# Mutating a minibinder against a Pleomorphomonas metal-binding protein

The target is a metal-binding protein from Pleomorphomonas, or possibly one domain of it.

Target sequence: MKSHLLAIALLAASTSLAGAAGQTVDVVLNEGCMCCHEWIAHMQAAGYTVNASELDYDAITARKTQLGIPEDAASCHTAVVGGYAIEGHVPAALVDRLLAEKPDAVGLAAPGMPLGSPGMGADADAEPFDVLLIGKDGATRVFATVEPDRG

Starting binder: QVPPHAPISDEEFERLRREVEELLERVLERLEERGRRRQRVTVEPIRFKNGGGMLRVRVGSEEFFVRSYDGRFYFEFGNAREIHEIIEELEREQ

Computed backbone of the complex, before any changes:
Amino acid sequence: MKSHLLAIALLAASTSLAGAAGQTVDVVLNEGCMCCHEWIAHMQAAGYTVNASELDYDAITARKTQLGIPEDAASCHTAVVGGYAIEGHVPAALVDRLLAEKPDAVGLAAPGMPLGSPGMGADADAEPFDVLLIGKDGATRVFATVEPDRG
Amino acid sequence: QVPPHAPISDEEFERLRREVEELLERVLERLEERGRRRQRVTVEPIRFKNGGGMLRVRVGSEEFFVRSYDGRFYFEFGNAREIHEIIEELEREQ
Repeated sequence: MKSHLLAIALLAASTSLAGAAGQTVDVVLNEGCMCCHEWIAHMQAAGYTVNASELDYDAITARKTQLGIPEDAASCHTAVVGGYAIEGHVPAALVDRLLAEKPDAVGLAAPGMPLGSPGMGADADAEPFDVLLIGKDGATRVFATVEPDRG
Repeated sequence: QVPPHAPISDEEFERLRREVEELLERVLERLEERGRRRQRVTVEPIRFKNGGGMLRVRVGSEEFFVRSYDGRFYFEFGNAREIHEIIEELEREQ
């Protein structure tokens, strides 16, 4: 009888943390991608558990297509978090926001490798960059504009 | 496993730039052999406050980055798939 109360309490604690901490990031990347590993470290520092798989180009490209990531939104690595695609160097705070808001969407993208994004360095000549929300129809819109840390 | 943005001397960074520019001439030749028009190329040095650095390379609408660590070059290709394939071919030929 007391074990059911403990299980309920544990479930309640789990649901209160589900938005940010305790989520798993499944990421695919090319072997030797240094910026990808730095993004992984950024997500781990934010409390995510990261499972990384090194795949060749064709397999990563196929994964992006399967997830519905537009070619013009593509980056060096592709992740899945809480059923959402996360393409590229998306800040953990925006992944947190995505998981809290739960929009009806494919996920987020930071196209390319923006200077000043997590894993790409943060210093001189970094510029603001957009993080896009990818709609189920493949159309994108700005989810946030990020001001990079210039020091 | 993969090191963070580590400091790089000005001398080593200039060596990186020179060697990447030489590599790019060979990459452009291979793209032309594959039927691509000669692409506009830029090589932009990026230096960090911690003394690190990398090169931002653009070939037409594609881009990649290059860093040097412990005497080796590390490439970050994103979606520059054809450039990546050509660089791998060139590396196998040396």

All structures and binding changes here come from a computational model's assessment of predicted interfaces, not from measurement.

## 1. p.Arg47Phe and p.Arg56Trp

This mutant is far less likely to bind, by the model, than the starting design. Binder Arg47 has no steady target contact, while Arg56, on the second strand, rests against target Leu115. With both made aromatic, no reliable pose emerges. Tryptophan may crowd Leu115, but the mutations cannot be judged separately.

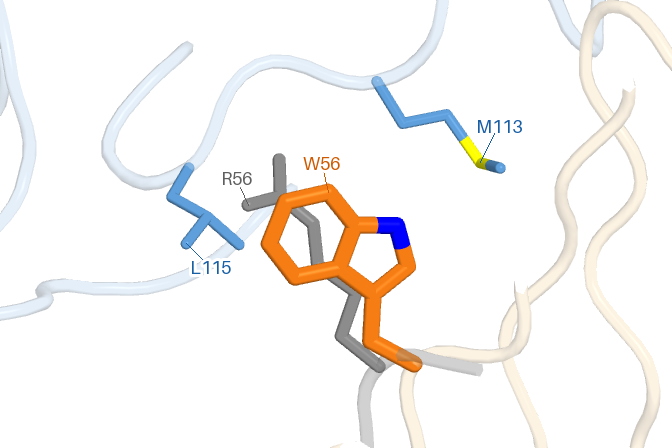
Mutation p.Arg56Trp near target Met113 and Leu115, with the old side chain gray, the new one orange and target residues blue. Only one of the repeated predictions is pictured each time, with dashes for its possible hydrogen bonds; the description keeps to bonds found in a majority of the models.

## 2. p.Arg67Val and p.Arg81Met

The calculation rates this pair about level with the starting design, which stays. Valine gives up Arg67's contact with target Met34 and its salt bridge to Glu38. On the binder's second helix, methionine keeps Arg81's packing against target Tyr57 but loses the bridge to Asp58. Neither ion pair seems essential.

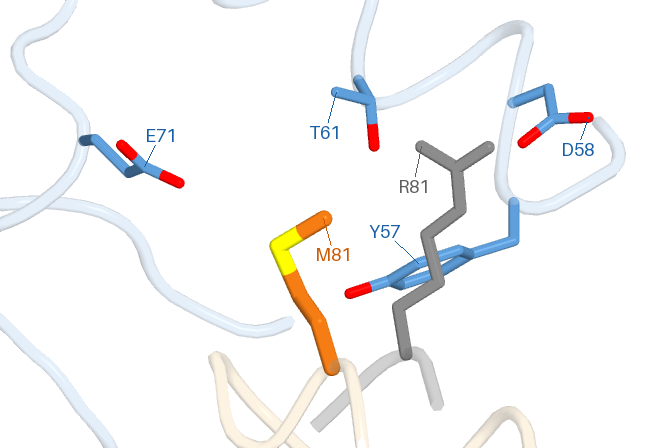
Mutation p.Arg81Met with target Tyr57, Asp58, Thr61 and Glu71.

## 3. p.Arg67His and p.Phe77Lys

These mutations are strongly disfavored by the calculation. Binder Arg67 reaches target Met34 and Glu38, loop residue Phe77 only grazes target Met113, and the mutant has no dependable pose. Since Arg67 was just replaced without evident cost, I suspect the new histidine or the swap of a hydrophobic ring for a charge.

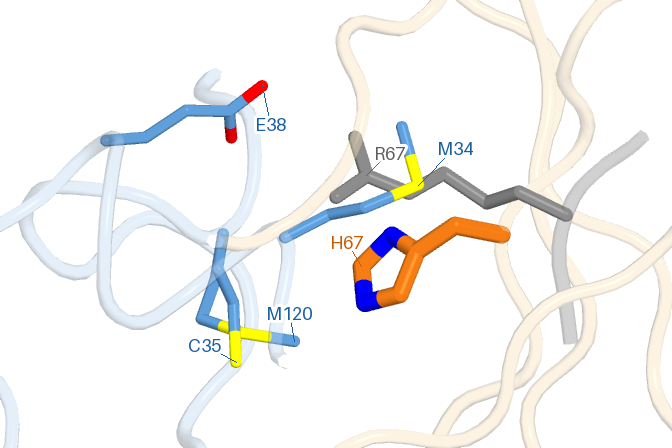
Mutation p.Arg67His, laid onto the earlier pose, near target Met34, Cys35, Glu38 and Met120.

## 4. p.Glu76Gly

The model predicts much weaker binding. From the binder's fourth strand, Glu76 packs against target Met34 and Cys35 and hydrogen-bonds to their backbone, at the start of a helix. With glycine, the model cannot settle on a placement. Removing the side chain probably costs an anchor and may also loosen the strand.

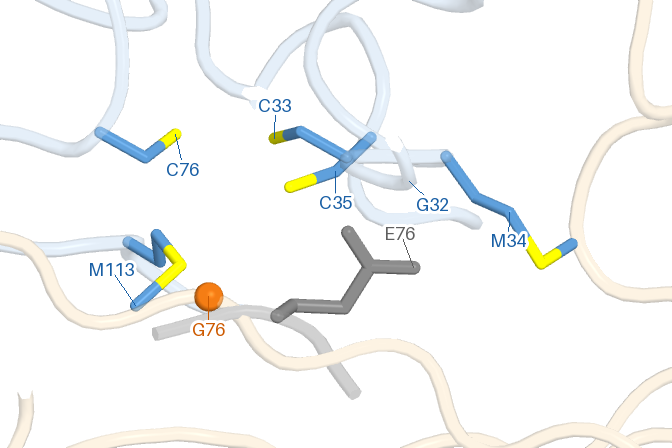
Mutation p.Glu76Gly beside target Cys33, Met34 and Cys35.

## 5. p.Glu76Ser

Predicted binding is essentially unchanged, so the starting design stays. Serine no longer reaches target Met34, but it still touches Cys35 and hydrogen-bonds to its backbone. A small hydroxyl apparently suffices here, without glutamate's charge.

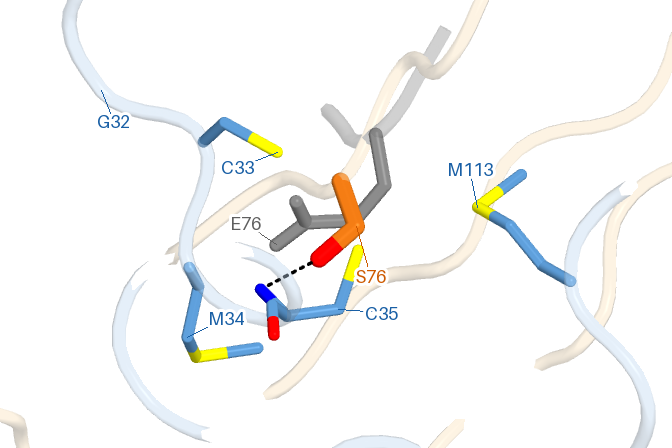
Mutation p.Glu76Ser beside target Cys33, Met34 and Cys35.

## 6. p.His5Ile and p.Arg67Gly

By the model, this mutant is less likely to bind. Both original residues engage target Glu38: His5 through hydrogen bonds from the binder's N-terminal loop, Arg67 through its salt bridge. Neither new side chain can make such bonds, and the pose becomes uncertain. Removing both partners at once may be too much.

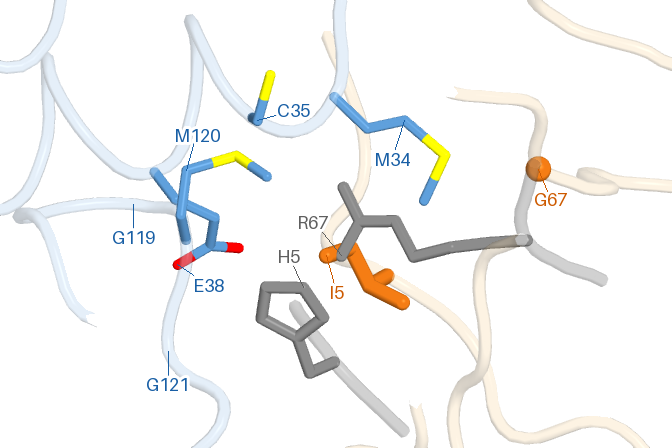
Mutations p.His5Ile and p.Arg67Gly around target Met34, Cys35 and Glu38.

## 7. p.Val2Pro

The calculation favors this mutant, which becomes the best design so far. Binder Val2 lies against target Met34 and His37, whereas proline touches only Met34. Nearby, binder Pro4 gains contact with target Glu38 as Pro3 leaves Met34. These exchanges do not clearly explain the gain, though another proline may stiffen the terminus usefully.

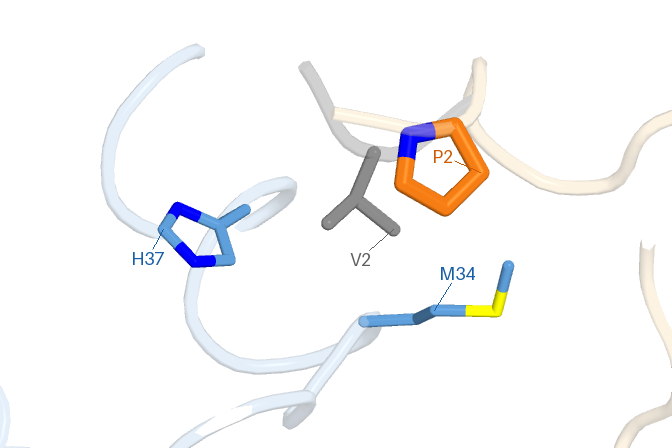
Mutation p.Val2Pro with target Met34 and His37.

## 8. p.Pro4Tyr and p.Tyr74Asp

This mutant is predicted to bind far more weakly than the Pro2 design. Binder Pro4 sits on target Glu38 and Tyr74 on Met34; after mutation, there is no trustworthy pose. Aspartate is a poor partner for methionine, and tyrosine could disturb the proline-rich terminus, so either may be responsible.

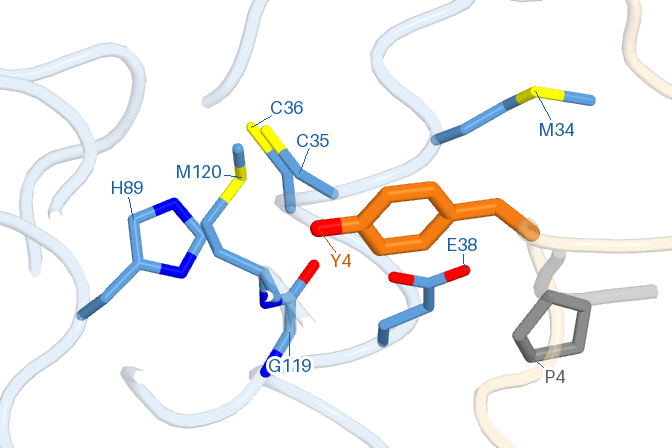
Mutation p.Pro4Tyr, laid onto the earlier pose, near target Met34, Cys35 and Glu38.

## 9. p.Glu76Asn

Made in the Pro2 design, this mutation is disfavored by the calculation. Here binder Glu76 hydrogen-bonds to the backbone of target Cys35 and touches Cys35 and Met113. Asparagine holds no steady contact, and the binder shifts, taking Pro4 off target Glu38 and Ile46 off target Asp125. With the whole pose changed, local chemistry is hard to judge.

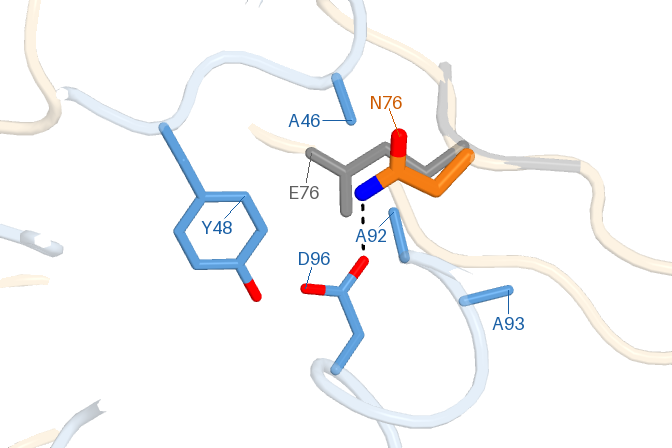
Mutation p.Glu76Asn, with the old binder laid onto the new pose, near target Ala46, Tyr48, Ala92, Ala93 and Asp96.

## 10. p.Asn79Gln

Tighter binding is predicted, and Gln79 joins Pro2 in the best design so far. This binder loop residue touches target Ala74 as asparagine; one methylene longer, it also reaches Ser75. Binder His84 gains a hydrogen bond to target Tyr57, and Lys49 one to the backbone of target Arg150, although binder Pro4, Met54 and Tyr69 lose contacts. The extra reach plausibly seats this edge better.

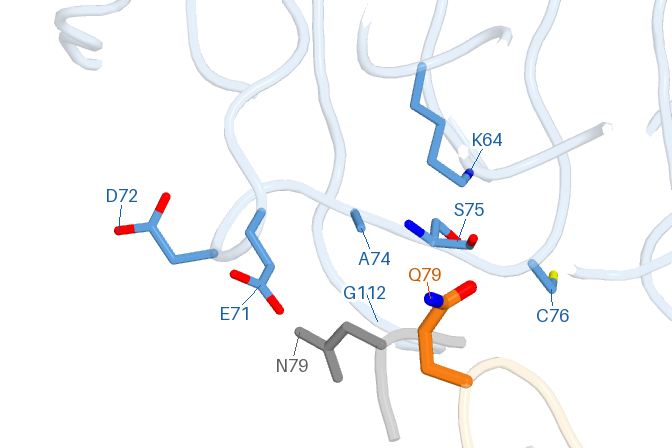
Mutation p.Asn79Gln with target Ala74, Ser75 and Cys76.

## 11. p.Phe48Gln and p.Arg67Gln

The mutant is more likely to bind, by the model, and both mutations are carried forward. On the binder's first strand, Phe48 simply leans on target Gly121, whereas glutamine hydrogen-bonds to its backbone, a good match for an exposed peptide group. Gln67 gives up the Glu38 salt bridge and only brushes target Cys35, Gly119 and Met120.

Elsewhere, binder Met54 meets target Leu115, Tyr69 replaces Pro2 against target Met34, and Lys49 switches its hydrogen bond from target Arg150 to Gly151. Neither mutation can take the credit alone.

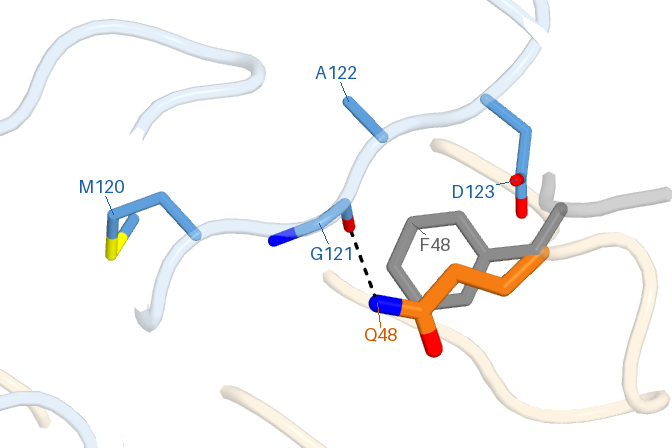
Mutation p.Phe48Gln with target Met120, Gly121, Ala122 and Asp123.

## 12. p.Glu76Asn

In this newer background, the calculation sees little difference, and Glu76 is retained. Asparagine keeps the hydrogen bonds to the backbone of target Met34 and Cys35, though it packs only against Cys35. Binder Met54 leaves target Leu115, and Gln79 loses a hydrogen bond to target Ser75. Comparison with mutant 9 suggests that asparagine serves when the pose holds.

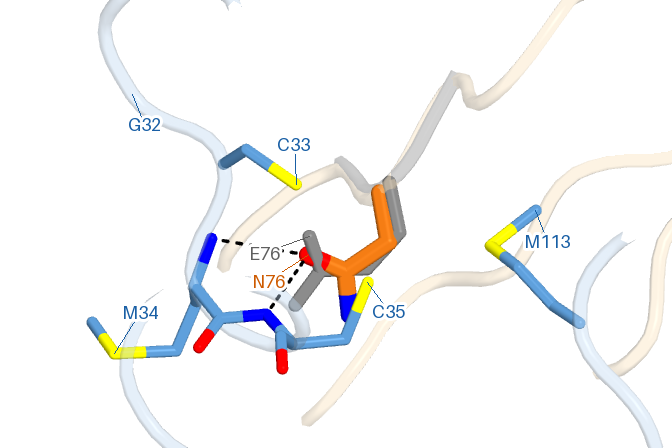
Mutation p.Glu76Asn beside target Cys33, Met34 and Cys35.

## 13. p.Lys49Pro

This mutant is about as likely to bind, by the model, and is not kept. Binder Lys49 hydrogen-bonds to target Asp123 through its own backbone and also bonds to the Gly151 backbone. Proline, lacking an amide hydrogen, instead nestles against target Gly121, Ala122 and Asp123. New backbone hydrogen bonds, from binder Arg47 to target Asp123 and binder Gly78 to target Tyr57, may compensate.

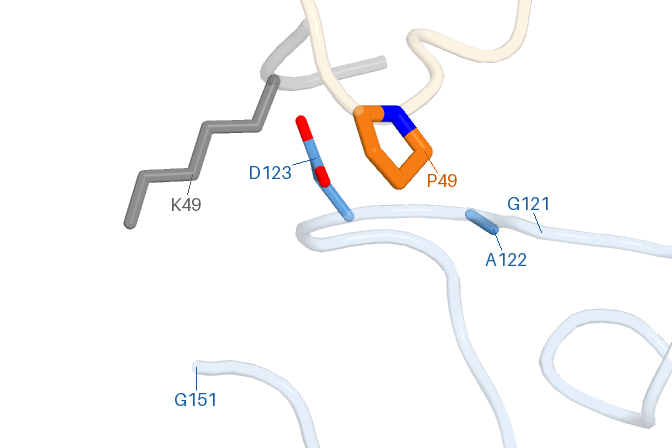
Mutation p.Lys49Pro with target Gly121, Ala122, Asp123 and Gly151.

## 14. p.Gly78Leu

Predicted binding is much weaker than for the best design so far. Binder Gly78 lies in a loop, just skimming target Asn30, Tyr57, Cys76 and Met113. Leucine packs against target Ser75, Cys76 and Gly112, but binder Gln79 loses target Ala74, Met54 loses Leu115, and Arg56 loses its salt bridge to Glu127. The added bulk probably props the interface open.

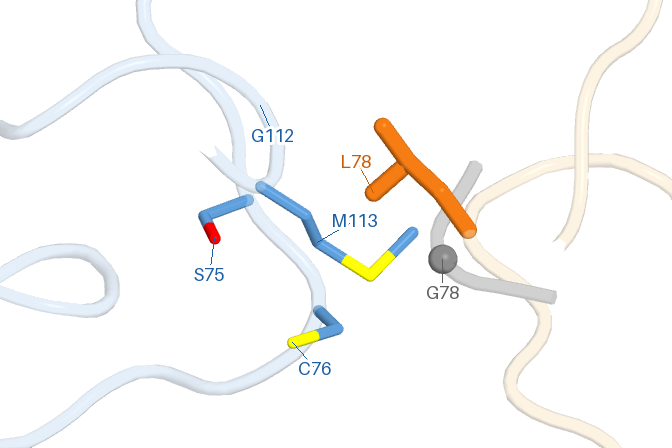
Mutation p.Gly78Leu among target Ser75, Cys76, Gly112 and Met113.

## 15. p.Ile46Val and p.Phe65Leu

The calculation heavily disfavors this pair. Binder Ile46 touches target Leu115 and Asp125, while Phe65, on the third strand, covers target Met113, Leu115 and Met120. With the smaller side chains, no convincing pose is found. They likely underfill this hydrophobic patch, though their separate contributions are unknown.

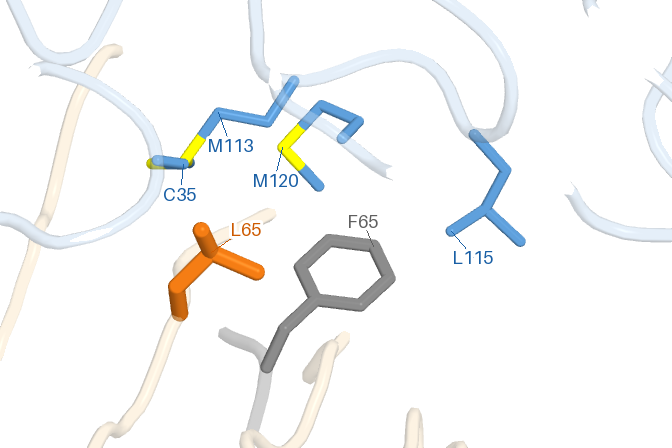
Mutation p.Phe65Leu with target Cys35, Met113, Leu115 and Met120.

## 16. p.Glu76Tyr

This mutant is predicted to bind much more weakly. Tyrosine still packs against target Met34 and Cys35 and adds Met120, but it forfeits glutamate's hydrogen bonds to their backbone. Binder Gln48 gains target Ala122, while Lys49 loses its bonds to target Asp123 and Gly151, and Met54 leaves Leu115. The ring seems too large for this polar anchoring site.

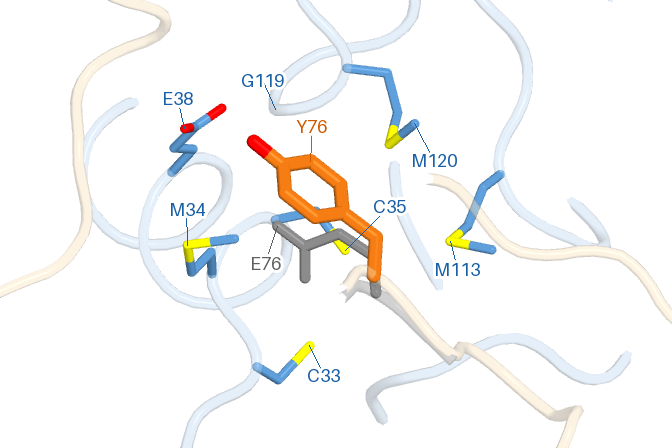
Mutation p.Glu76Tyr near target Met34, Cys35, Met113 and Met120.

## What this target wants from a binder

The best design overall is mutant 11, carrying p.Val2Pro, p.Phe48Gln, p.Arg67Gln and p.Asn79Gln. It has a confidently modelled interface and is predicted to bind far more tightly than the start.

Final binder: QPPPHAPISDEEFERLRREVEELLERVLERLEERGRRRQRVTVEPIRQKNGGGMLRVRVGSEEFFVQSYDGRFYFEFGQAREIHEIIEELEREQ

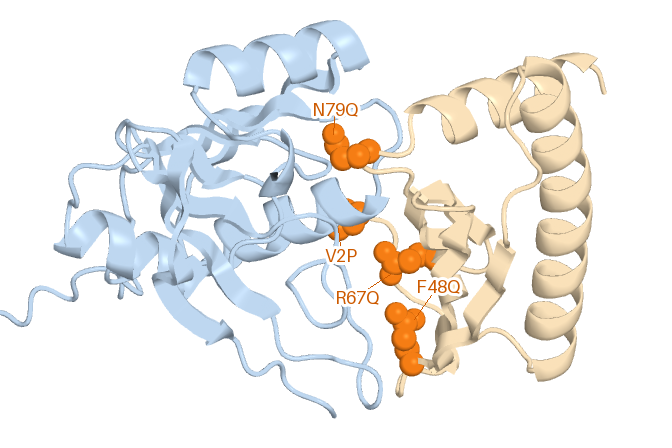
The final complex, with the target pale blue, the binder pale orange and side chains that differ from the start as orange spheres.

The predictions favor full hydrophobic coverage of target Met113, Leu115 and Met120, supplied by binder Phe65 with Ile46, Met54 and Arg56. Around target Met34 and Glu38, they favor a proline-rich binder terminus, with His5, Tyr69 and Tyr74 also in contact.

They also favor polar groups that meet the target's backbone. Binder position 76 wants a hydrogen bond at target Met34 or Cys35, from glutamate or, depending on background, serine or asparagine. Glutamine suits binder position 79, beside target Ser75, and position 48, beside Gly121, although the latter was tested only together with Gln67. Binder Lys49 holds target Asp123, where proline does about as well, and Arg81 and His84 cover target Tyr57. The salt bridges from binder positions 67 and 81 appear dispensable.

The calculations argue against glycine or an aromatic ring at binder position 76, bulk at 78, and shrinking 46 and 65 together.